Nanobody loop edits against a Bdellovibrio PRC-barrel domain-containing protein

The target was a PRC-barrel domain-containing protein from an unclassified Bdellovibrio, or possibly one domain of it: MKLTSVAASLMISLFCLSAQAGKPTLICLFTDPTIRMVVLAKGEKIGQVGDMVTYEHYTTPGVMGYVTESFIKDGALSMKVSDIAEDDVILEVAFGKPGRDENTGRTYENAGLLKTAKDQVIVYGGCDLVP

The starting nanobody was: QVQLVESGGGSVQAGGSLRLSCAASGQTSSVVFFGWFRQAPGKEREGVAALNPVFNRTYYADSVKGRFTVSLDNAKNTVYLQMNSLKPEDTALYYCAAATRYGSDRLEPSDFGYWGQGTQVTVSA

In silico complex, binder last:
Amino acid sequence: MKLTSVAASLMISLFCLSAQAGKPTLICLFTDPTIRMVVLAKGEKIGQVGDMVTYEHYTTPGVMGYVTESFIKDGALSMKVSDIAEDDVILEVAFGKPGRDENTGRTYENAGLLKTAKDQVIVYGGCDLVP
Amino acid sequence: QVQLVESGGGSVQAGGSLRLSCAASGQTSSVVFFGWFRQAPGKEREGVAALNPVFNRTYYADSVKGRFTVSLDNAKNTVYLQMNSLKPEDTALYYCAAATRYGSDRLEPSDFGYWGQGTQVTVSA
Repeated sequence: MKLTSVAASLMISLFCLSAQAGKPTLICLFTDPTIRMVVLAKGEKIGQVGDMVTYEHYTTPGVMGYVTESFIKDGALSMKVSDIAEDDVILEVAFGKPGRDENTGRTYENAGLLKTAKDQVIVYGGCDLVP
Repeated sequence: QVQLVESGGGSVQAGGSLRLSCAASGQTSSVVFFGWFRQAPGKEREGVAALNPVFNRTYYADSVKGRFTVSLDNAKNTVYLQMNSLKPEDTALYYCAAATRYGSDRLEPSDFGYWGQGTQVTVSA
């Protein structure tokens, strides 16, 4: 029997990005440039190989990819996300370490790091886990 | 509030090495970057190296890449700057700094809100 939780995800389920009932969703935001990533768990644990990931850059429509590698690196979850075009990204999440959005001053429960393979750029942000 | 205390400065001959230490205390869990900066007489303060303590990612000024290494001992909340192959142009007052907010540049002094008192490094020709 699955437990259903809808409390924290009400603001996010506008498009095809609706969280599955009883499955966690990880929502990450990075500033400069603005990037929003949503990891949609296939099962009960977030960040597994095969999880779907949306990637939205600036105001362009989001693209969808998948976690193709997942492991722990220096206490953080490291995920390789293959995009649908020509580049992969690395998303790292340090659970329990505060993330911070410089532009809005918002804090997140978890720190995030995004690295693009093409540009080798590292940006810092934050992630919230929605059960 | 973050407090920073540098040590390890001194005089060395060109080609020599020094290791600077920066003991951090206070609300260190809010730090997003530790940084090393330097200021030579008559010059503006410039970034040397920076480290993100959560992901252990490092950044260096071009002038010190390959010669300087920044590191962190989490158990001691101490940031180190290992300086090898020192040159006379490395002579400066070296500062440890901490930032609690992300900025647009990893080595921009104005992005760091907490500073130590500095430690002098002098490199003789």

Numbering runs sequentially along each chain and follows no antibody scheme. Every gain or loss described here is a computational estimate, and the structures too were computed rather than measured.

The site lay mostly on the target's strands and centred on its Y124, which was contacted by binder F33 in CDR1, N52, F55 and Y59 in CDR2, and Y102 and R106 in CDR3. Binder F55 also covered a largely nonpolar patch including target A94, A111, G112 and L113, with E92 alongside, while CDR3 reached E102 in a target loop. Each trial was compared with the best design up to that point, called the parent.

Trial 1 made T100H/D105P in CDR3, and the pair came out far ahead in the prediction. Binder T100 had only grazed target R100, whereas H100 lay against target E102 and hydrogen bonded to it, including backbone to backbone. Binder D105 had lacked a stable partner, while P105 rested on target V121 and Y124, surfaces that plausibly suit a nonpolar ring better than a carboxylate. The whole nanobody also shifted, and its R57 traded a salt bridge with target E92 for one with D119. With simultaneous edits and a new pose, neither substitution could take the credit alone. Both were carried forward.

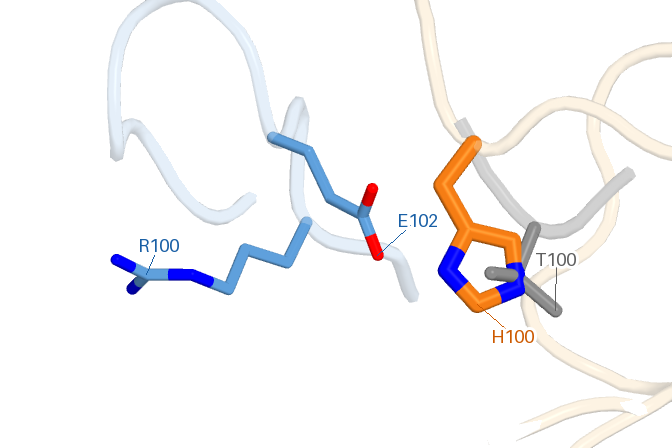
Binder T100H near target R100 and E102, with the old side chain in gray, the new one in orange and target residues in blue. Dashes in these pictures mark polar contacts in a single prediction; the text follows the consensus of the predictions, so the two can differ.

Trial 2, F55W in CDR2, was predicted to strengthen binding. Tryptophan kept the phenylalanine's contacts with target E92, A94, A111, G112, L113 and Y124 and added a hydrogen bond to E92. An indole offers a broad nonpolar face and an NH donor, which probably suited a patch of mostly small or greasy residues bordered by an acid. Elsewhere, binder Y102 gained a backbone hydrogen bond to target D101. W55 became part of the parent.

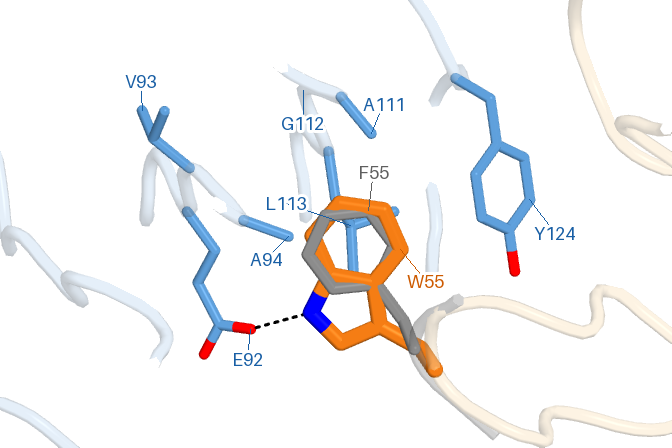
Binder F55W among target E92, A94, A111, L113 and Y124.

In trial 3, the CDR3 edit Y102F ranked higher and was kept. The tyrosine had sat against target D101, Y108, Y124 and G125. Phenylalanine retained all of that, along with the backbone hydrogen bond to D101, and also reached target F30 and G126. Removing the hydroxyl may have let the ring settle further into this pocket without the cost of burying a polar group.

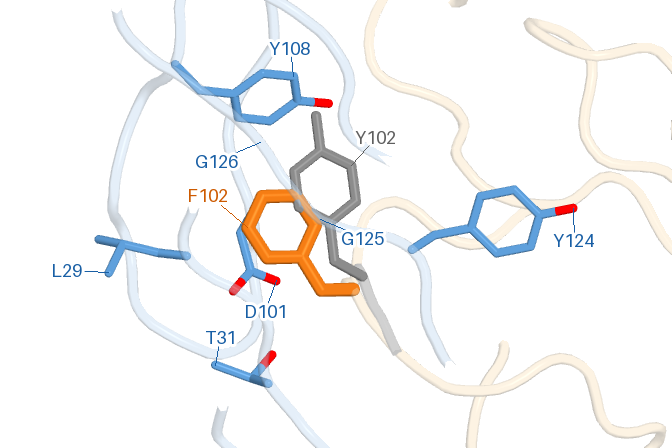
Binder Y102F with target D101, Y108, Y124, G125 and G126.

Trial 4 combined W55F in CDR2 with A99R in CDR3 and came out behind in the prediction. Going back to phenylalanine preserved the packing but gave up the hydrogen bond to target E92. Binder position 99 made no lasting contact as either alanine or arginine. Given trial 2, the reversion was a likely contributor, although an indirect effect of the arginine could not be excluded. Neither edit was kept.

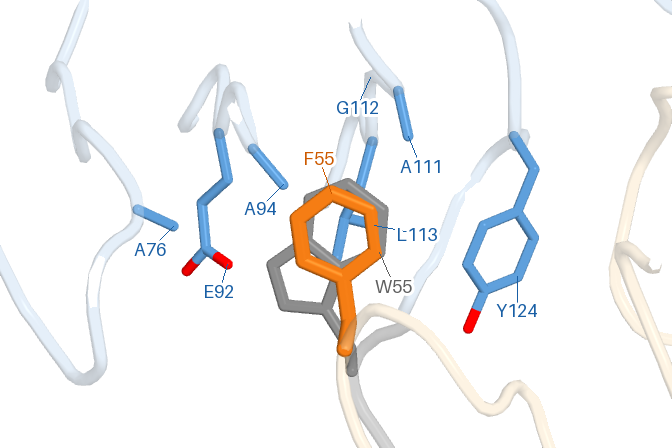
Binder W55F beside target E92, A94, A111, L113 and Y124.

With V54Q in CDR2, trial 5 was predicted to bind much more weakly, so the valine stayed. It had touched target A111, while the longer glutamine lay against A94 and K97 instead. Over in CDR3, binder F102 lost its backbone hydrogen bond to target D101. A compact nonpolar residue may fit best here, with a longer one disturbing how the other loops sit.

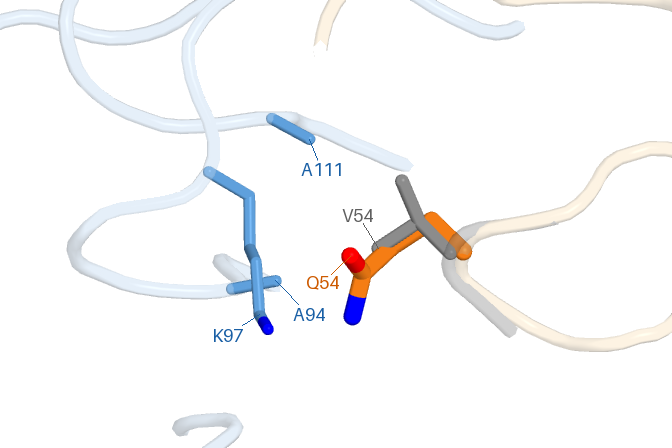
Binder V54Q near target A94, K97 and A111.

Trial 6 introduced G103D in CDR3, ranked far lower and was discarded. In the parent, the glycine's backbone hydrogen bonded to the backbone of target Y124. The variant could not be placed reliably on the target, leaving no new contacts to interpret. Such a close approach of main chains may leave no room for a side chain, or may need a conformation that glycine adopts most easily.

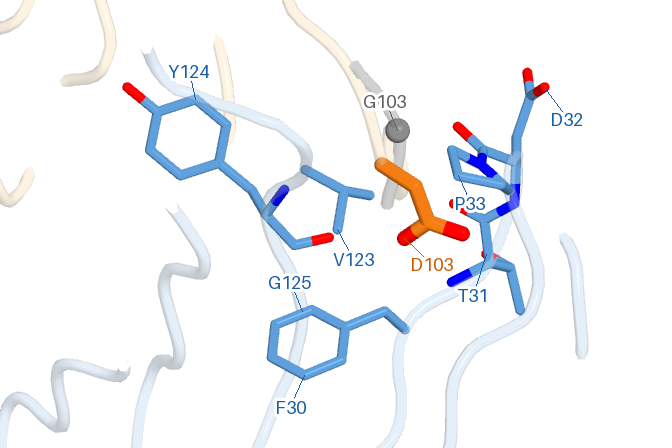
Binder G103D overlaid on the parent's pose, near target D32, V123, Y124 and G125.

Trial 7 paired V54M in CDR2 with F102Y in CDR3, which was predicted to weaken binding greatly. Methionine still touched target A111 but extended to A94 and K97, as glutamine had. The restored tyrosine picked up target R100 and lost F30 and G126. Trials 5 and 3 had separately favored valine and phenylalanine at these positions, so both edits may have cost something. The parent was retained.

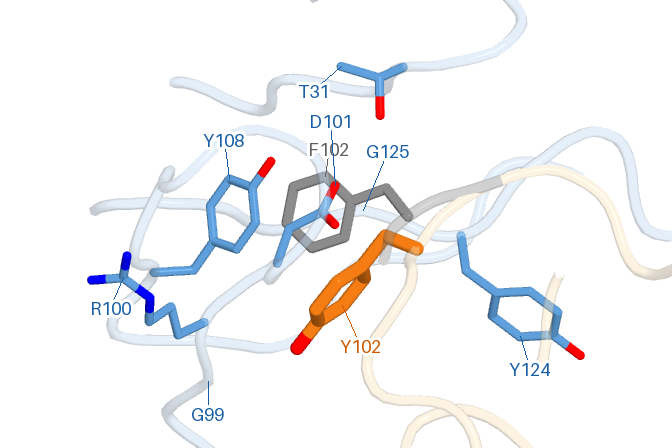
Binder F102Y with target R100, D101, Y108, Y124 and G125.

F102R alone, in trial 8, fell far behind in the prediction and was dropped. The arginine formed a salt bridge with target D101 and a hydrogen bond to the backbone of L29, but lost the ring's packing against F30, Y124 and G126. Binder H100 and Y114 also lost hydrogen bonds to target E102. The new polar contacts apparently could not compensate for taking an aromatic ring out of this pocket.

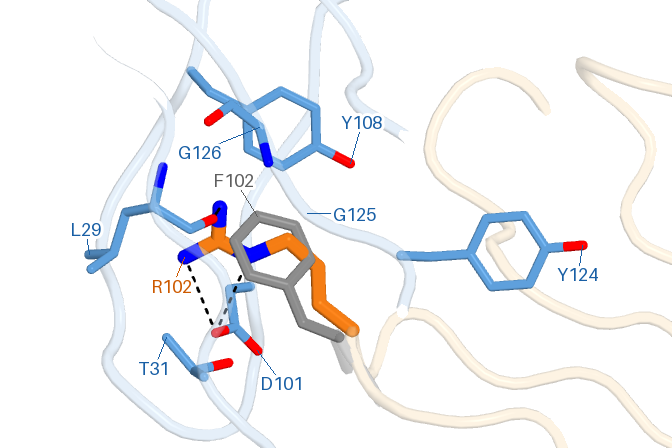
Binder F102R among target L29, D101, Y108 and G125.

Trial 9 made F102I/R106Q in CDR3 and ranked far below the parent, which stayed in place. Binder F102 had filled the pocket by target Y108 and Y124, and binder R106 had formed a salt bridge with target D32. No dependable pose emerged for the variant. Isoleucine lacks the flat ring and glutamine lacks the charge, so either loss could have mattered.

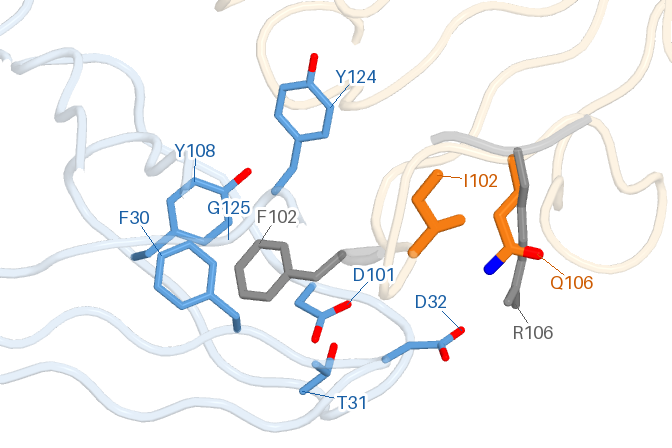
Binder F102I/R106Q superimposed on the parent's pose, with target D32, D101, Y108 and Y124.

In trial 10, S30Y in CDR1 was predicted to weaken binding and was not adopted. Serine had hydrogen bonded to the backbone of target R100, and tyrosine replaced that bond with packing against target P98 and G99. The short serine probably held its hydroxyl at a distance from the backbone that the much longer tyrosine could not reproduce.

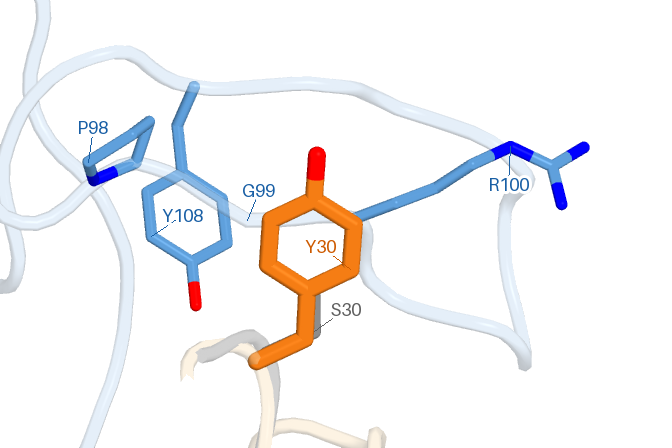
Binder S30Y beside target P98, G99 and R100.

Trial 11 changed CDR1 and CDR3 together with F33T/Y114P, and the prediction put it far behind. Binder F33 had leaned on target Y124, while binder Y114 had both packed against and hydrogen bonded to target E102. Neither replacement held a contact, and hydrogen bonds from binder Y59 to target Y124 and from binder H100 to target E102 disappeared too. Proline may also have strained the base of CDR3, but the effects of the two edits could not be separated. Both aromatics stayed.

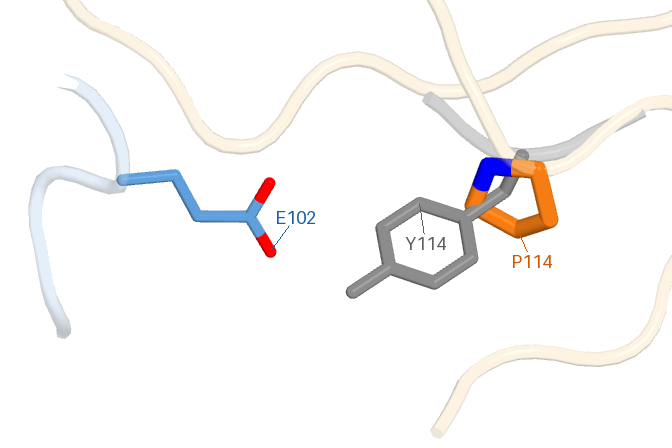
Binder Y114P and target E102.

Trial 12, F33D/S104G in the same two loops, ranked much lower and was set aside. In the parent, S104 had hydrogen bonded to the backbones of target D32 and I122, and F33 had touched target Y124. The variant's position on the target was uncertain. A charge in place of the ring could explain the result, as could losing the serine hydroxyl and loosening CDR3.

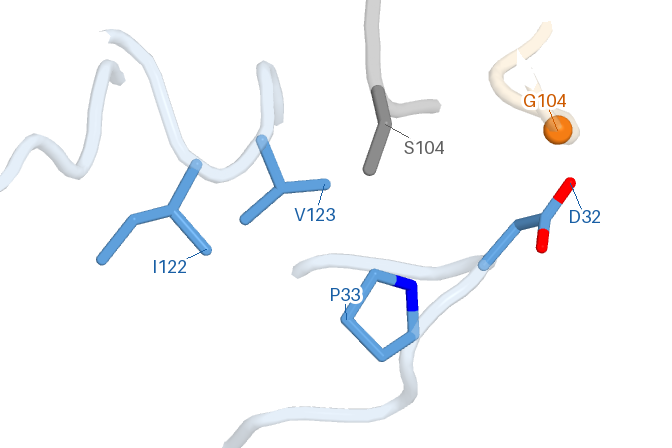
Binder S104G laid onto the parent's pose, near target D32, P33, I122 and V123.

The CDR3 pair F102A/G103A in trial 13 was predicted to bind far more weakly, and neither edit was retained. The model found no convincing docking arrangement. One alanine removed the ring that had lain against target F30, Y108 and Y124, while the other added a methyl where the binder's backbone had met that of Y124. An emptied pocket and a crowded backbone were both plausible causes.

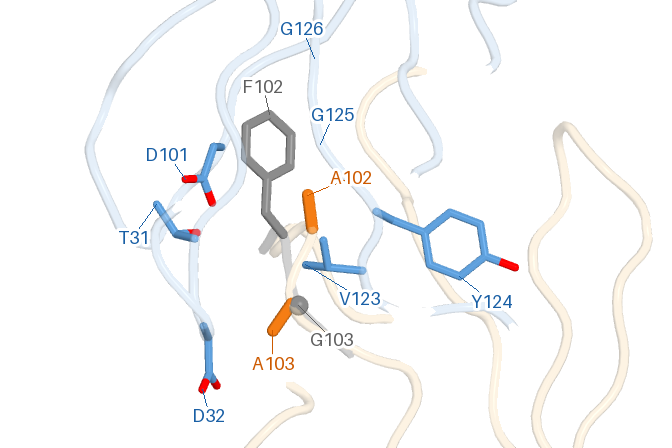
Binder F102A/G103A overlaid on the parent's pose, with target D101, V123, Y124 and G125.

Trial 14 made V32M in CDR1, which ranked lower and left the parent unchanged. Both side chains touched target Y124, so the local contacts did not explain the drop. Some packing appeared elsewhere, but binder H100 lost a hydrogen bond to target E102 and binder F102 lost its backbone bond to target D101. The longer methionine may have nudged CDR3.

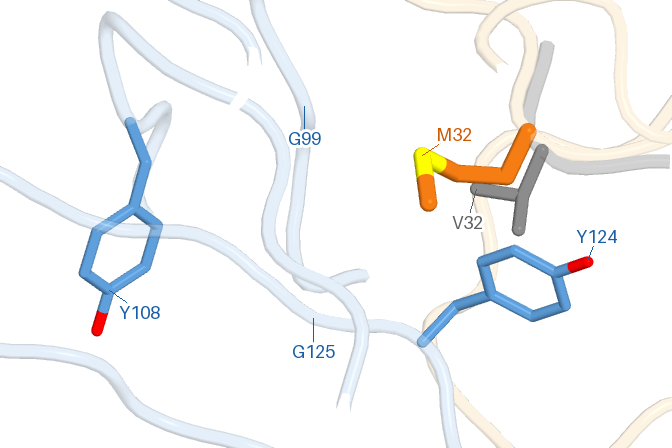
Binder V32M near target G99, Y108, Y124 and G125.

R57K in CDR2 came out behind in the prediction for trial 15. Arginine had made a salt bridge with target D119, hydrogen bonded to its backbone and rested on V121. Lysine merely brushed target Y124. Positive charge alone seemed insufficient, probably because the longer reach and branched donor group of arginine mattered. R57 was retained.

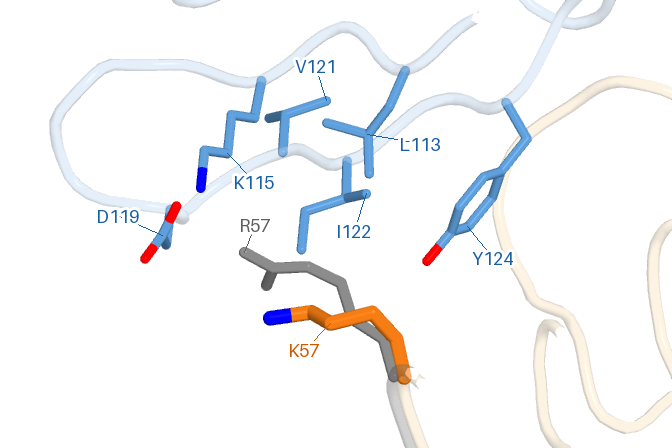
Binder R57K with target K115, D119, V121 and Y124.

Trial 16 introduced H100R in CDR3, and the variant was predicted to bind more tightly. The binder's new arginine preserved the packing and the backbone-to-backbone bond with target E102, and formed a salt bridge where histidine had offered a hydrogen bond. A full positive charge likely complemented that glutamate better than a mostly neutral imidazole. Binder F102 also gained contact with target L29, and binder S30 with target G99. This design became the parent.

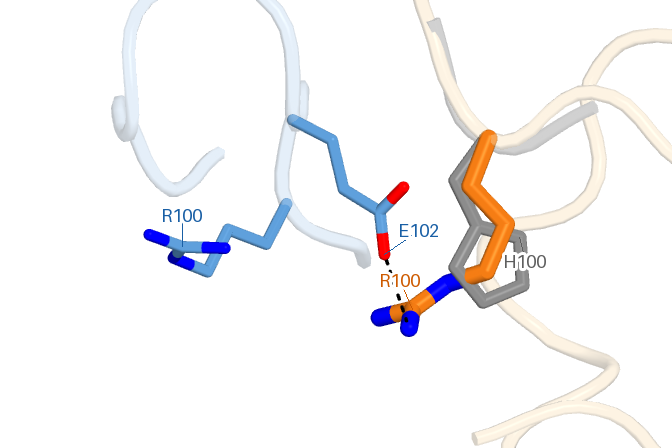
Binder H100R beside the target's R100 and E102.

In trial 17, G103L in CDR3 ranked far lower and was not kept. The glycine had paired with the backbone of target Y124, and with leucine there was no trustworthy pose. Since a nonpolar side chain fared poorly just as aspartate had, the likelier problem was space or backbone geometry rather than charge.

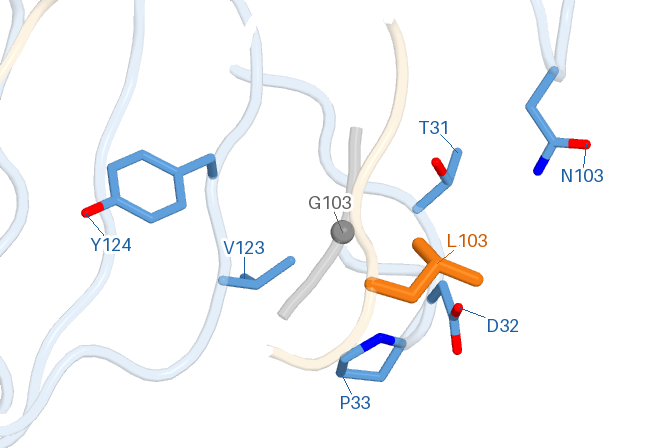
Binder G103L superimposed on the parent's pose, near target T31, D32, V123 and Y124.

The best design overall came from trial 16. It carried F55W/T100R/Y102F/D105P relative to the starting nanobody and ranked far above it, with a confidently predicted interface.

Its sequence was: QVQLVESGGGSVQAGGSLRLSCAASGQTSSVVFFGWFRQAPGKEREGVAALNPVWNRTYYADSVKGRFTVSLDNAKNTVYLQMNSLKPEDTALYYCAAARRFGSPRLEPSDFGYWGQGTQVTVSA

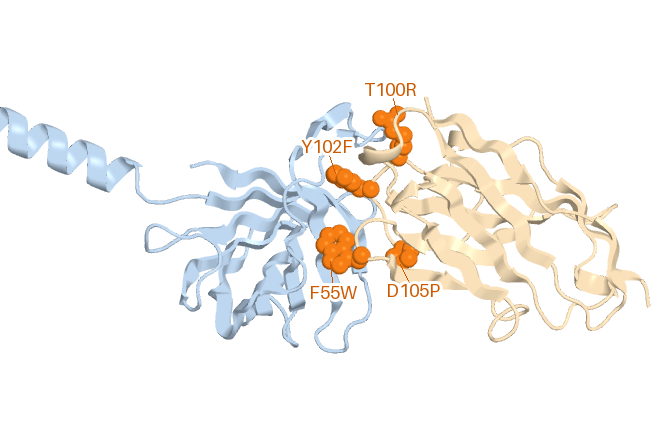
The whole final complex, with the target in pale blue, the binder in pale orange and side chains that differ from the start as orange spheres.

Taken together, the predictions favored a binder that surrounded target Y124 and placed an aromatic ring in each of the neighbouring patches. At binder position 55 that meant tryptophan, covering target A94, A111 and L113 while bonding to E92. At binder position 102 it meant phenylalanine, preferred over tyrosine or arginine, followed by glycine at 103 for the backbone contact. Around this core, they favored arginines at binder 57 and 100, facing target D119 and E102, and compact residues at binder S30, V32 and V54. Binder F33, S104, P105, R106 and Y114 also made modelled contacts worth preserving, though they were only ever edited in pairs. The changes to avoid, by these predictions, were adding a side chain at binder 103, putting a polar or charged group at 102, lengthening 30, 32 or 54, and treating lysine as a substitute for R57.